# Design review: a nanobody against a Eubacteriales molecular chaperone

The target was a molecular chaperone from Eubacteriales.

Target sequence: MEDNRAEQIEALEVLTEFNDRLVHNMEIIVKELKGERLDDTDQFLKGIVDAVNWEIQVVNGTLDTLNDGKVRVDKAGFNTAIVALSDAIAAKDDARMAVEFENVIPVFQQLGEAAKEVTK

Starting nanobody, numbered sequentially along the chain: EVQLVESGGGLVQPGGSLTLSCAASGFTFSSYAMAWYRQAPGKKRELVAYIRIGGSTFYMDSVKGRFTISRDNAKNSVYLQMNSLRAEDTAVYYCAKAKEDLILVLEDAIDYWGQGTLVTVSS

In silico complex, binder last:
Amino acid sequence: MEDNRAEQIEALEVLTEFNDRLVHNMEIIVKELKGERLDDTDQFLKGIVDAVNWEIQVVNGTLDTLNDGKVRVDKAGFNTAIVALSDAIAAKDDARMAVEFENVIPVFQQLGEAAKEVTK
Amino acid sequence: EVQLVESGGGLVQPGGSLTLSCAASGFTFSSYAMAWYRQAPGKKRELVAYIRIGGSTFYMDSVKGRFTISRDNAKNSVYLQMNSLRAEDTAVYYCAKAKEDLILVLEDAIDYWGQGTLVTVSS
């Protein structure tokens, strides 16, 4: 039963092309949520949520490759941060969302670095 | 007893359409997010589509624009309309119940799975 490592690598390569922009957009929306809302902030948030969801599914499908040889992604810590962000978004609480986006930024930066490392 | 019963799978030609249904029982259906997952032979189970309590949806890019998830709270049912089917859509499709109404979809938050219904796309 062959691992589909090659397919996992391809997904992680796509993630590496995308992840820096997602992190940058998270940094932008933190400022908007802290009192600088624009007319399109909710549309921007929806786009970020879709991108975060896509990266979550990549992690779910590639964890074996990400963590081959050593733990690069702490899945329990990743999940905890995602739940906190999800709850803040569902509550529509701008101050909470800003805090939880700030908390997940380093998590997603580390994910991007892990993906770059395993796809070299 | 939570039960999720999928139906509507079958053999279909490329370009065809199918509608999957999932009848739910044993819980207050309208209080939980629902999802469709699929598993092709030799592959990990993957999310296809997700629908929250309030009706907002998320689709994997591979199915976006071709598949539509919907729910009918009066019938305790979730549906997956699959259009423009391709050979790579061949899989067992699973109805899934989340234990939390998360906007960010974690497979770890799924607490019940159906038995699955097979969709085969081949000429």

All structures and binding changes described here were predicted by computation, and none was observed experimentally.

## Trial 1: A109F

Swapping in A109F was predicted to make the nanobody a stronger binder, and the variant became the current lead. Ala109, in the binder's CDR3 loop, had made no lasting contact with the target, whereas Phe109 rested against target Val83. The larger ring probably reached a hydrophobic spot on that helix which a methyl group was too short to cover.

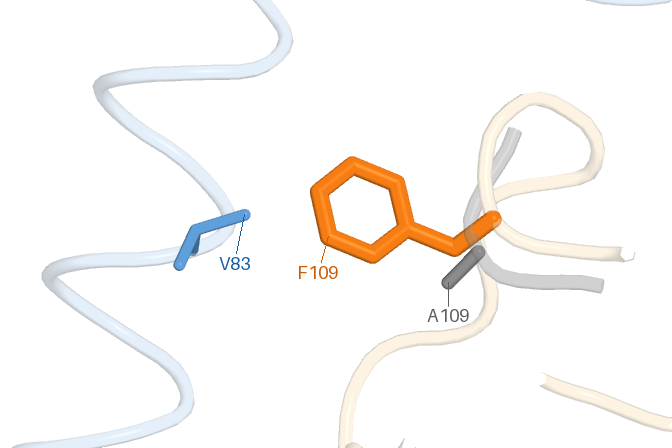
A109F beside target Val83, with the old side chain in gray, the new one in orange and the target in blue. The close-ups each come from a single predicted structure, whose polar contacts are dashed; some don't hold up in repeat predictions, and the text doesn't count them.

## Trial 2: E107D

With E107D, predicted binding came out weaker than for the current lead, so Glu107 stayed. Both glutamate and aspartate at this CDR3 position lay against target Asn60 and hydrogen-bonded to it, so the contacts did not explain the loss. Aspartate is one methylene shorter and may have reached the same partner with poorer geometry.

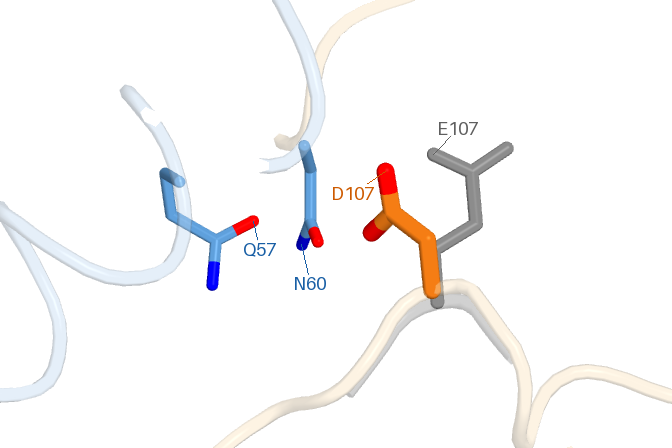
E107D with target Gln57 and Asn60.

## Trial 3: F58K

F58K seemed to hurt predicted binding severely and was dropped. Phe58, in the binder's CDR2, had lain across target Asp50 and Asn53, but the lysine variant could not be placed reliably on the target. Although a positive charge near Asp50 might look attractive, the result suggested that a flat aromatic face suited this helix surface better than a flexible, charged chain.

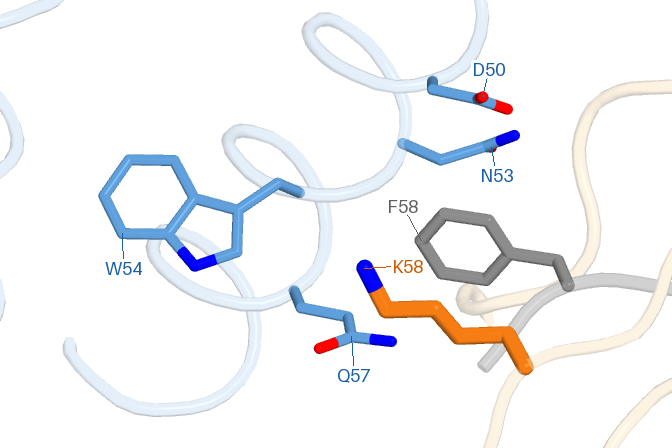
F58K with target Asp50, Asn53, Trp54 and Gln57.

## Trial 4: L104S/L106M

With L104S/L106M in place, computed binding was far weaker than for the current lead, and both CDR3 leucines were retained. Binder Leu104 had nestled among target Val52, Ile82, Leu85 and Ser86, with a backbone hydrogen bond to Ser86, while binder Leu106 had covered target Asn79 and Ile82. The variant had no dependable bound structure. Placing a small, polar serine in a largely hydrophobic pocket was a plausible cause, although the methionine may also have contributed.

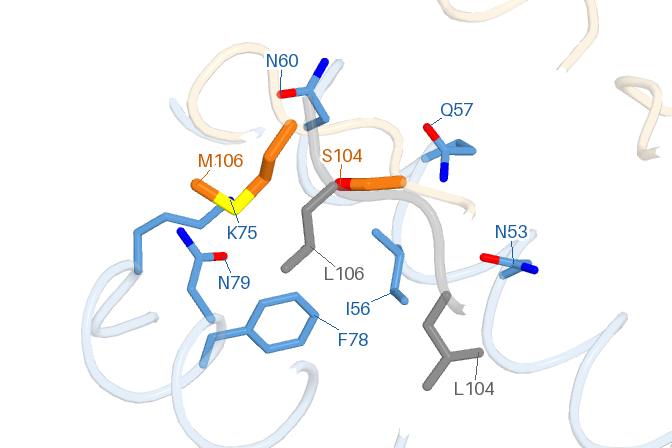
L104S/L106M laid onto the earlier design's pose, with target residues including Asn53, Ile56, Phe78 and Asn79.

## Trial 5: L104T/D108E

Swapping in L104T/D108E was predicted to leave a far weaker binder, and neither substitution was kept. In the current lead's CDR3, Leu104 filled its hydrophobic pocket, and Asp108 formed a salt bridge with target Lys75 and a hydrogen bond with target Asn79. The variant docked differently: its Thr104 only grazed target Phe18 and Arg21, and its Glu108 hydrogen-bonded to target Trp54. Poorer filling of the pocket, a longer acidic side chain or both could have undermined the original arrangement.

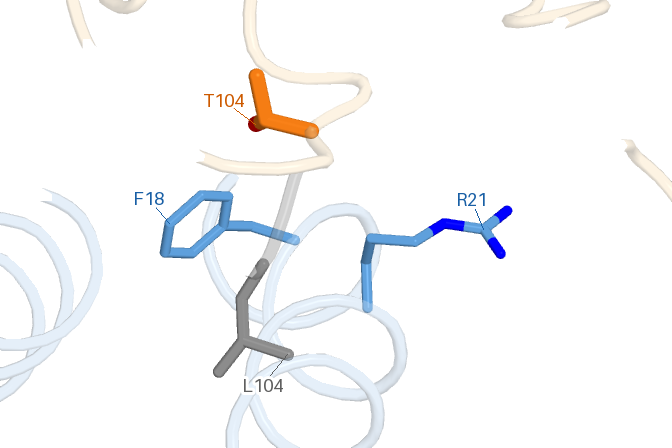
L104T with target Phe18 and Arg21, with the old binder laid onto the new pose.

## Trial 6: D108G

With D108G, modelled binding came out far weaker than for the current lead, which stood unchanged. Glycine removed the carboxylate that had linked binder Asp108 to target Lys75 and Asn79, and no trustworthy pose emerged. As a lone substitution, it indicated that Asp108 mattered in its own right, though glycine may also have loosened the loop.

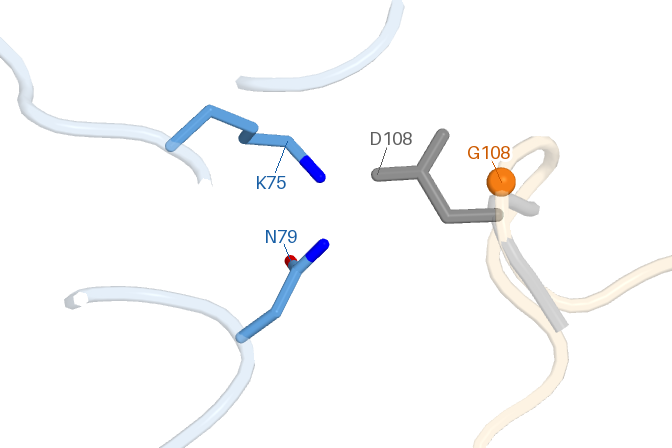
D108G laid onto the earlier design's pose, with target Lys75 and Asn79.

## Trial 7: V105S/F109M

V105S/F109M appeared to damage predicted binding heavily and was discarded. In CDR3, Val105 had made backbone hydrogen bonds to target Asn53 and Gln57, and Phe109 had covered target Val83. The variant adopted another pose, in which Ser105 merely brushed target Arg21 and Met109 scarcely reached target Phe18. Serine can form the same backbone bonds as valine, so a change in loop shape or the loss of hydrophobic contact seemed likelier causes. Neither substitution could be blamed alone.

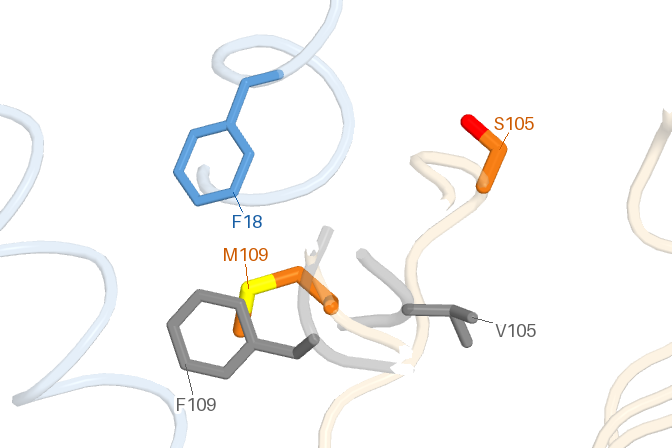
V105S/F109M with target Phe18, with the old binder laid onto the new pose.

## Trial 8: I103L

With I103L in place, predicted binding was weaker than for the current lead, so Ile103 remained. Both versions of this CDR3 residue made backbone hydrogen bonds to target Asn53 and Ser86 and touched target Ile89. Leucine, however, traded contact with target Ala90 for contact with target Val49. Because the two side chains are equal in size, the position of the branch probably determined the fit.

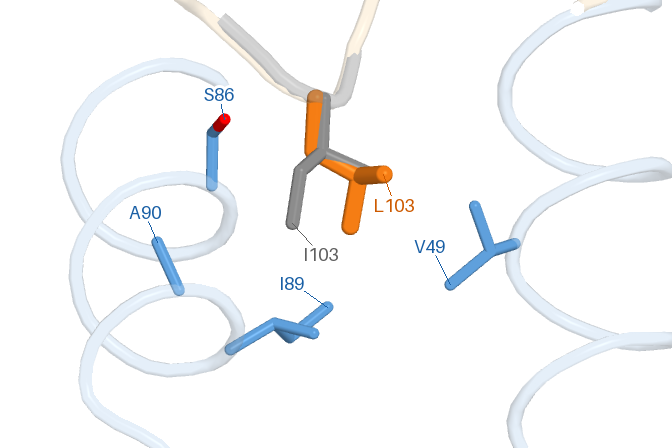
I103L with target Val49, Ser86, Ile89 and Ala90.

## Trial 9: D108S

Swapping in D108S gave a far weaker binder in the prediction, and Asp108 was kept. Ser108 lost both the salt bridge to target Lys75 and the hydrogen bond to target Asn79, retaining only a glancing contact with the latter. Binder Phe109 also came away from target Val83. Since serine and glycine both fared badly, the missing carboxylate explained the losses better than glycine's flexibility alone, and it may have held the neighbouring ring in position.

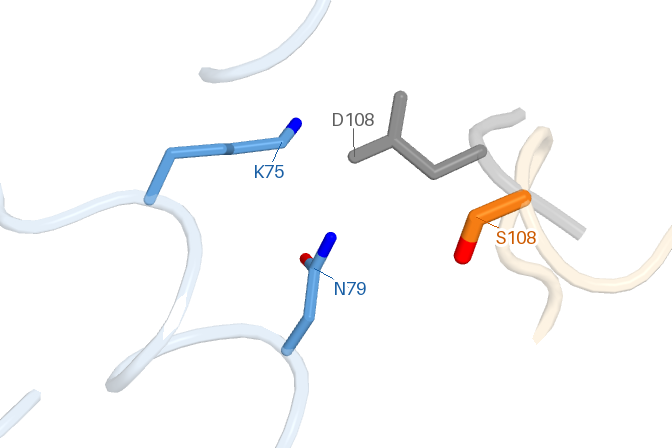
D108S with target Lys75 and Asn79.

## Trial 10: L106N/F109P

With L106N/F109P, computed binding came out far weaker than for the current lead, and the pair was set aside. Binder Leu106 had leaned on target Asn79 and Ile82, and binder Phe109 on target Val83. How the variant would sit on the target was uncertain. Asparagine introduced polarity at a partly hydrophobic contact, while proline removed the aromatic ring and constrained the backbone, so either could have been responsible.

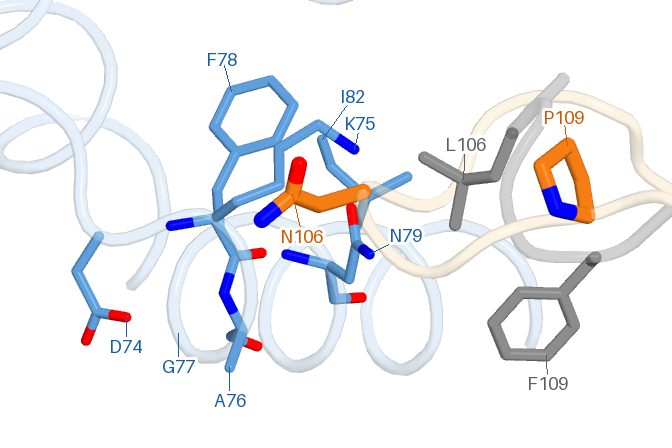
L106N/F109P laid onto the earlier design's pose, with target residues including Lys75, Phe78, Asn79 and Ile82.

## Trial 11: V105I

V105I seemed to help predicted binding and joined A109F in the current lead. Binder Ile105 preserved the backbone hydrogen bonds to target Asn53 and Gln57 and now also pressed against Asn53. Isoleucine keeps valine's beta branch and adds a carbon, which probably extended the contact without disturbing the backbone. The gain came even though binder Glu100 now lay near target Asp87, a potentially repulsive pairing.

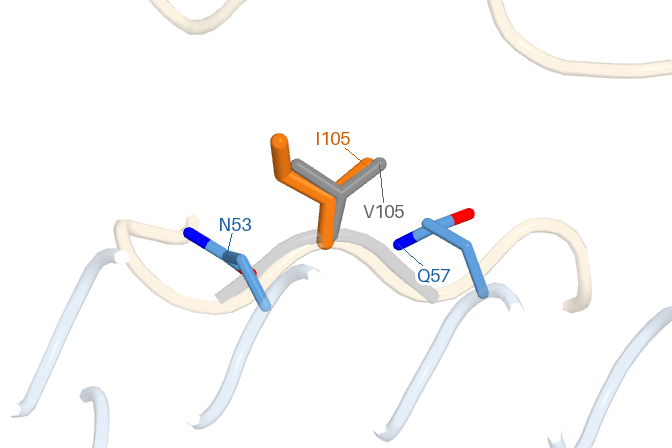
V105I with target Asn53 and Gln57.

## Trial 12: I105L

With I105L in place, modelled binding was far weaker than for the current lead, so Ile105 stayed. Leu105 kept the backbone hydrogen bonds to target Asn53 and Gln57 but lost the close fit against Asn53. Binder Phe58 gained contact with target Trp54, and binder Glu100 no longer sat near target Asp87, yet neither change compensated. The contacts hardly explained so large a drop. Beta branching, shared by valine and isoleucine, may have supported the loop's bound shape.

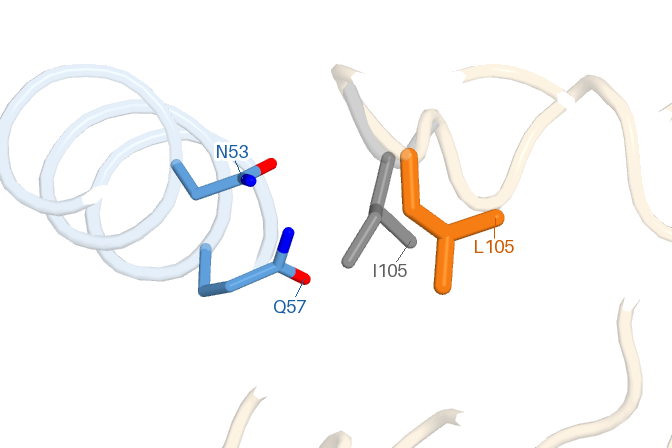
I105L with target Asn53 and Gln57.

## Trial 13: L104F

Swapping in L104F was predicted to leave an about equally good binder, and the current lead kept Leu104. Phenylalanine retained leucine's contacts with target Val52, Ile82, Leu85 and Ser86 and extended to Val49, Ile56 and Ile89, but the backbone hydrogen bond to Ser86 disappeared. Elsewhere in the binder, Leu106 reached target Ile56, Ile103 lost target Ala90, and Glu100 was no longer close to target Asp87. The pocket apparently accepted a larger hydrophobic group, with gains and losses roughly cancelling.

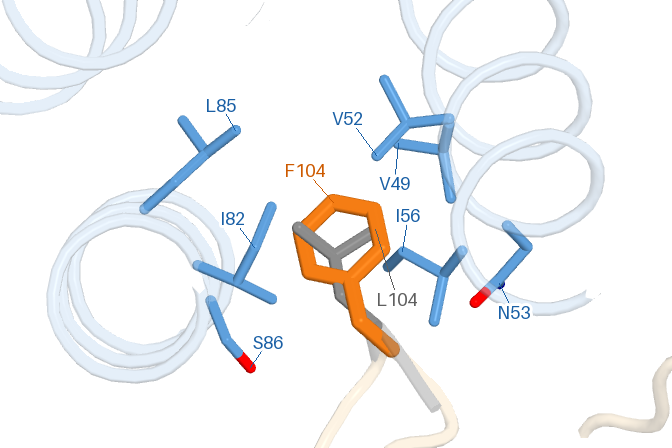
L104F with target residues including Val49, Val52, Ile56, Ile82, Leu85 and Ser86.

## Trial 14: L106I

With L106I, predicted binding came out weaker than for the current lead, and Leu106 was retained. Isoleucine still met target Ile82 but exchanged target Asn79 for Val83. Branching nearer the backbone may have cost useful coverage of Asn79 while adding little at Val83, which binder Phe109 already contacted in the current lead.

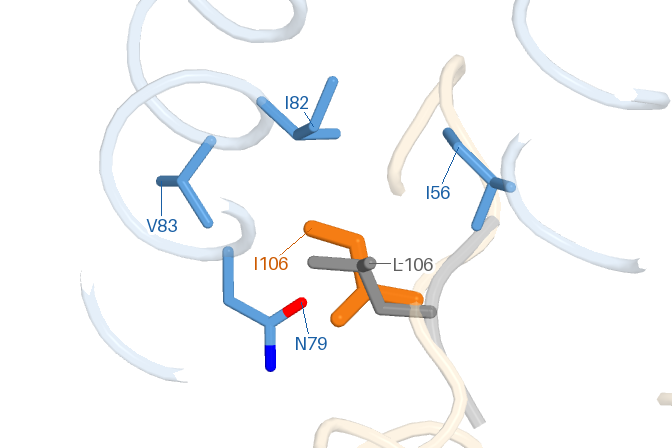
L106I with target Ile56, Asn79, Ile82 and Val83.

## Trial 15: G54D/A98G

G54D/A98G appeared to improve predicted binding, and both substitutions entered the current lead. Neither binder position, 54 in CDR2 or 98 in CDR3, made a persistent target contact before or after. The only new interaction was a hydrogen bond from the binder's framework Lys44 to the backbone of target Asn60. An indirect effect on loop shape or docking angle was possible, but the contacts gave no clear explanation, and neither substitution was tested alone.

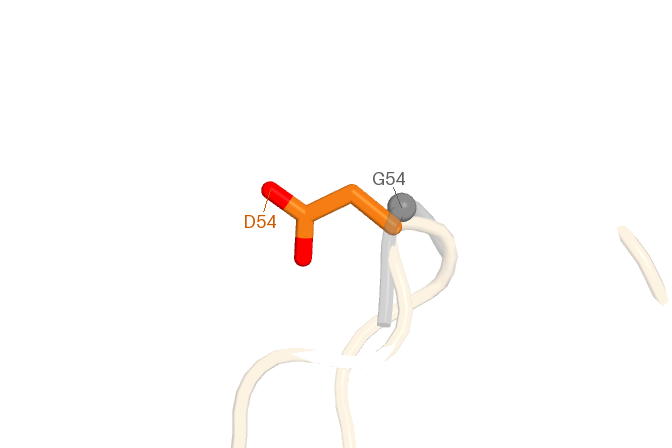
G54D, with no target residue close enough to be drawn.

## The final design

The best design overall carried G54D/A98G/V105I/A109F and was predicted to bind far more strongly than the starting nanobody, with a confidently modelled interface.

Final sequence: EVQLVESGGGLVQPGGSLTLSCAASGFTFSSYAMAWYRQAPGKKRELVAYIRIDGSTFYMDSVKGRFTISRDNAKNSVYLQMNSLRAEDTAVYYCAKGKEDLILILEDFIDYWGQGTLVTVSS

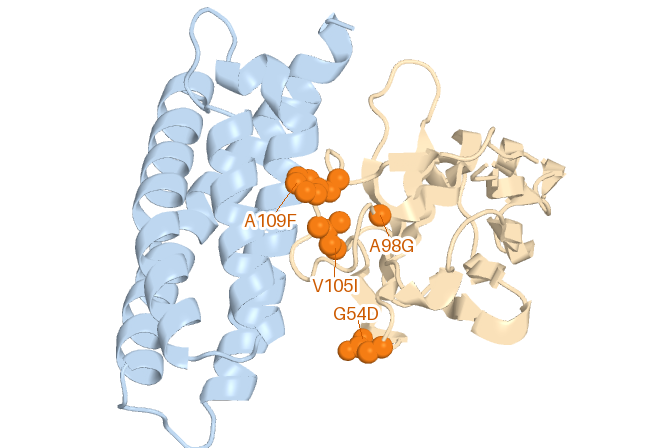
The whole final complex, with the target in pale blue, the binder in pale orange and the side chains that differ from the start as orange spheres.

## What this target wants from a binder

The predictions favored a largely hydrophobic CDR3 stretch laid against the target's helices, secured by backbone hydrogen bonds to target Asn53, Gln57 and Ser86. Shape mattered at each binder position: isoleucine was preferred at 103 and 105, leucine at 106, and either leucine or phenylalanine at 104. Phenylalanine at 109 added coverage of target Val83.

The favored polar anchors were binder Asp108, paired with target Lys75 and Asn79, and the longer Glu107, reaching target Asn60. Outside CDR3, the predictions preferred to keep aromatic Phe58. The binder's framework also contributed, with Lys43 at target Glu7, Lys44 at target Asn60, and Leu47 and Met60 at target Gln57, although these positions were never varied. Binder Asp54 and Gly98 were favored as a pair.

The predictions argued most strongly against removing the binder's carboxylate at 108, placing lysine at 58 or placing leucine at 105. Polar residues at 104 to 106 also looked unfavorable, though they were only tried alongside other substitutions. Even exchanges between leucine and isoleucine were unsafe, as each one tried weakened predicted binding.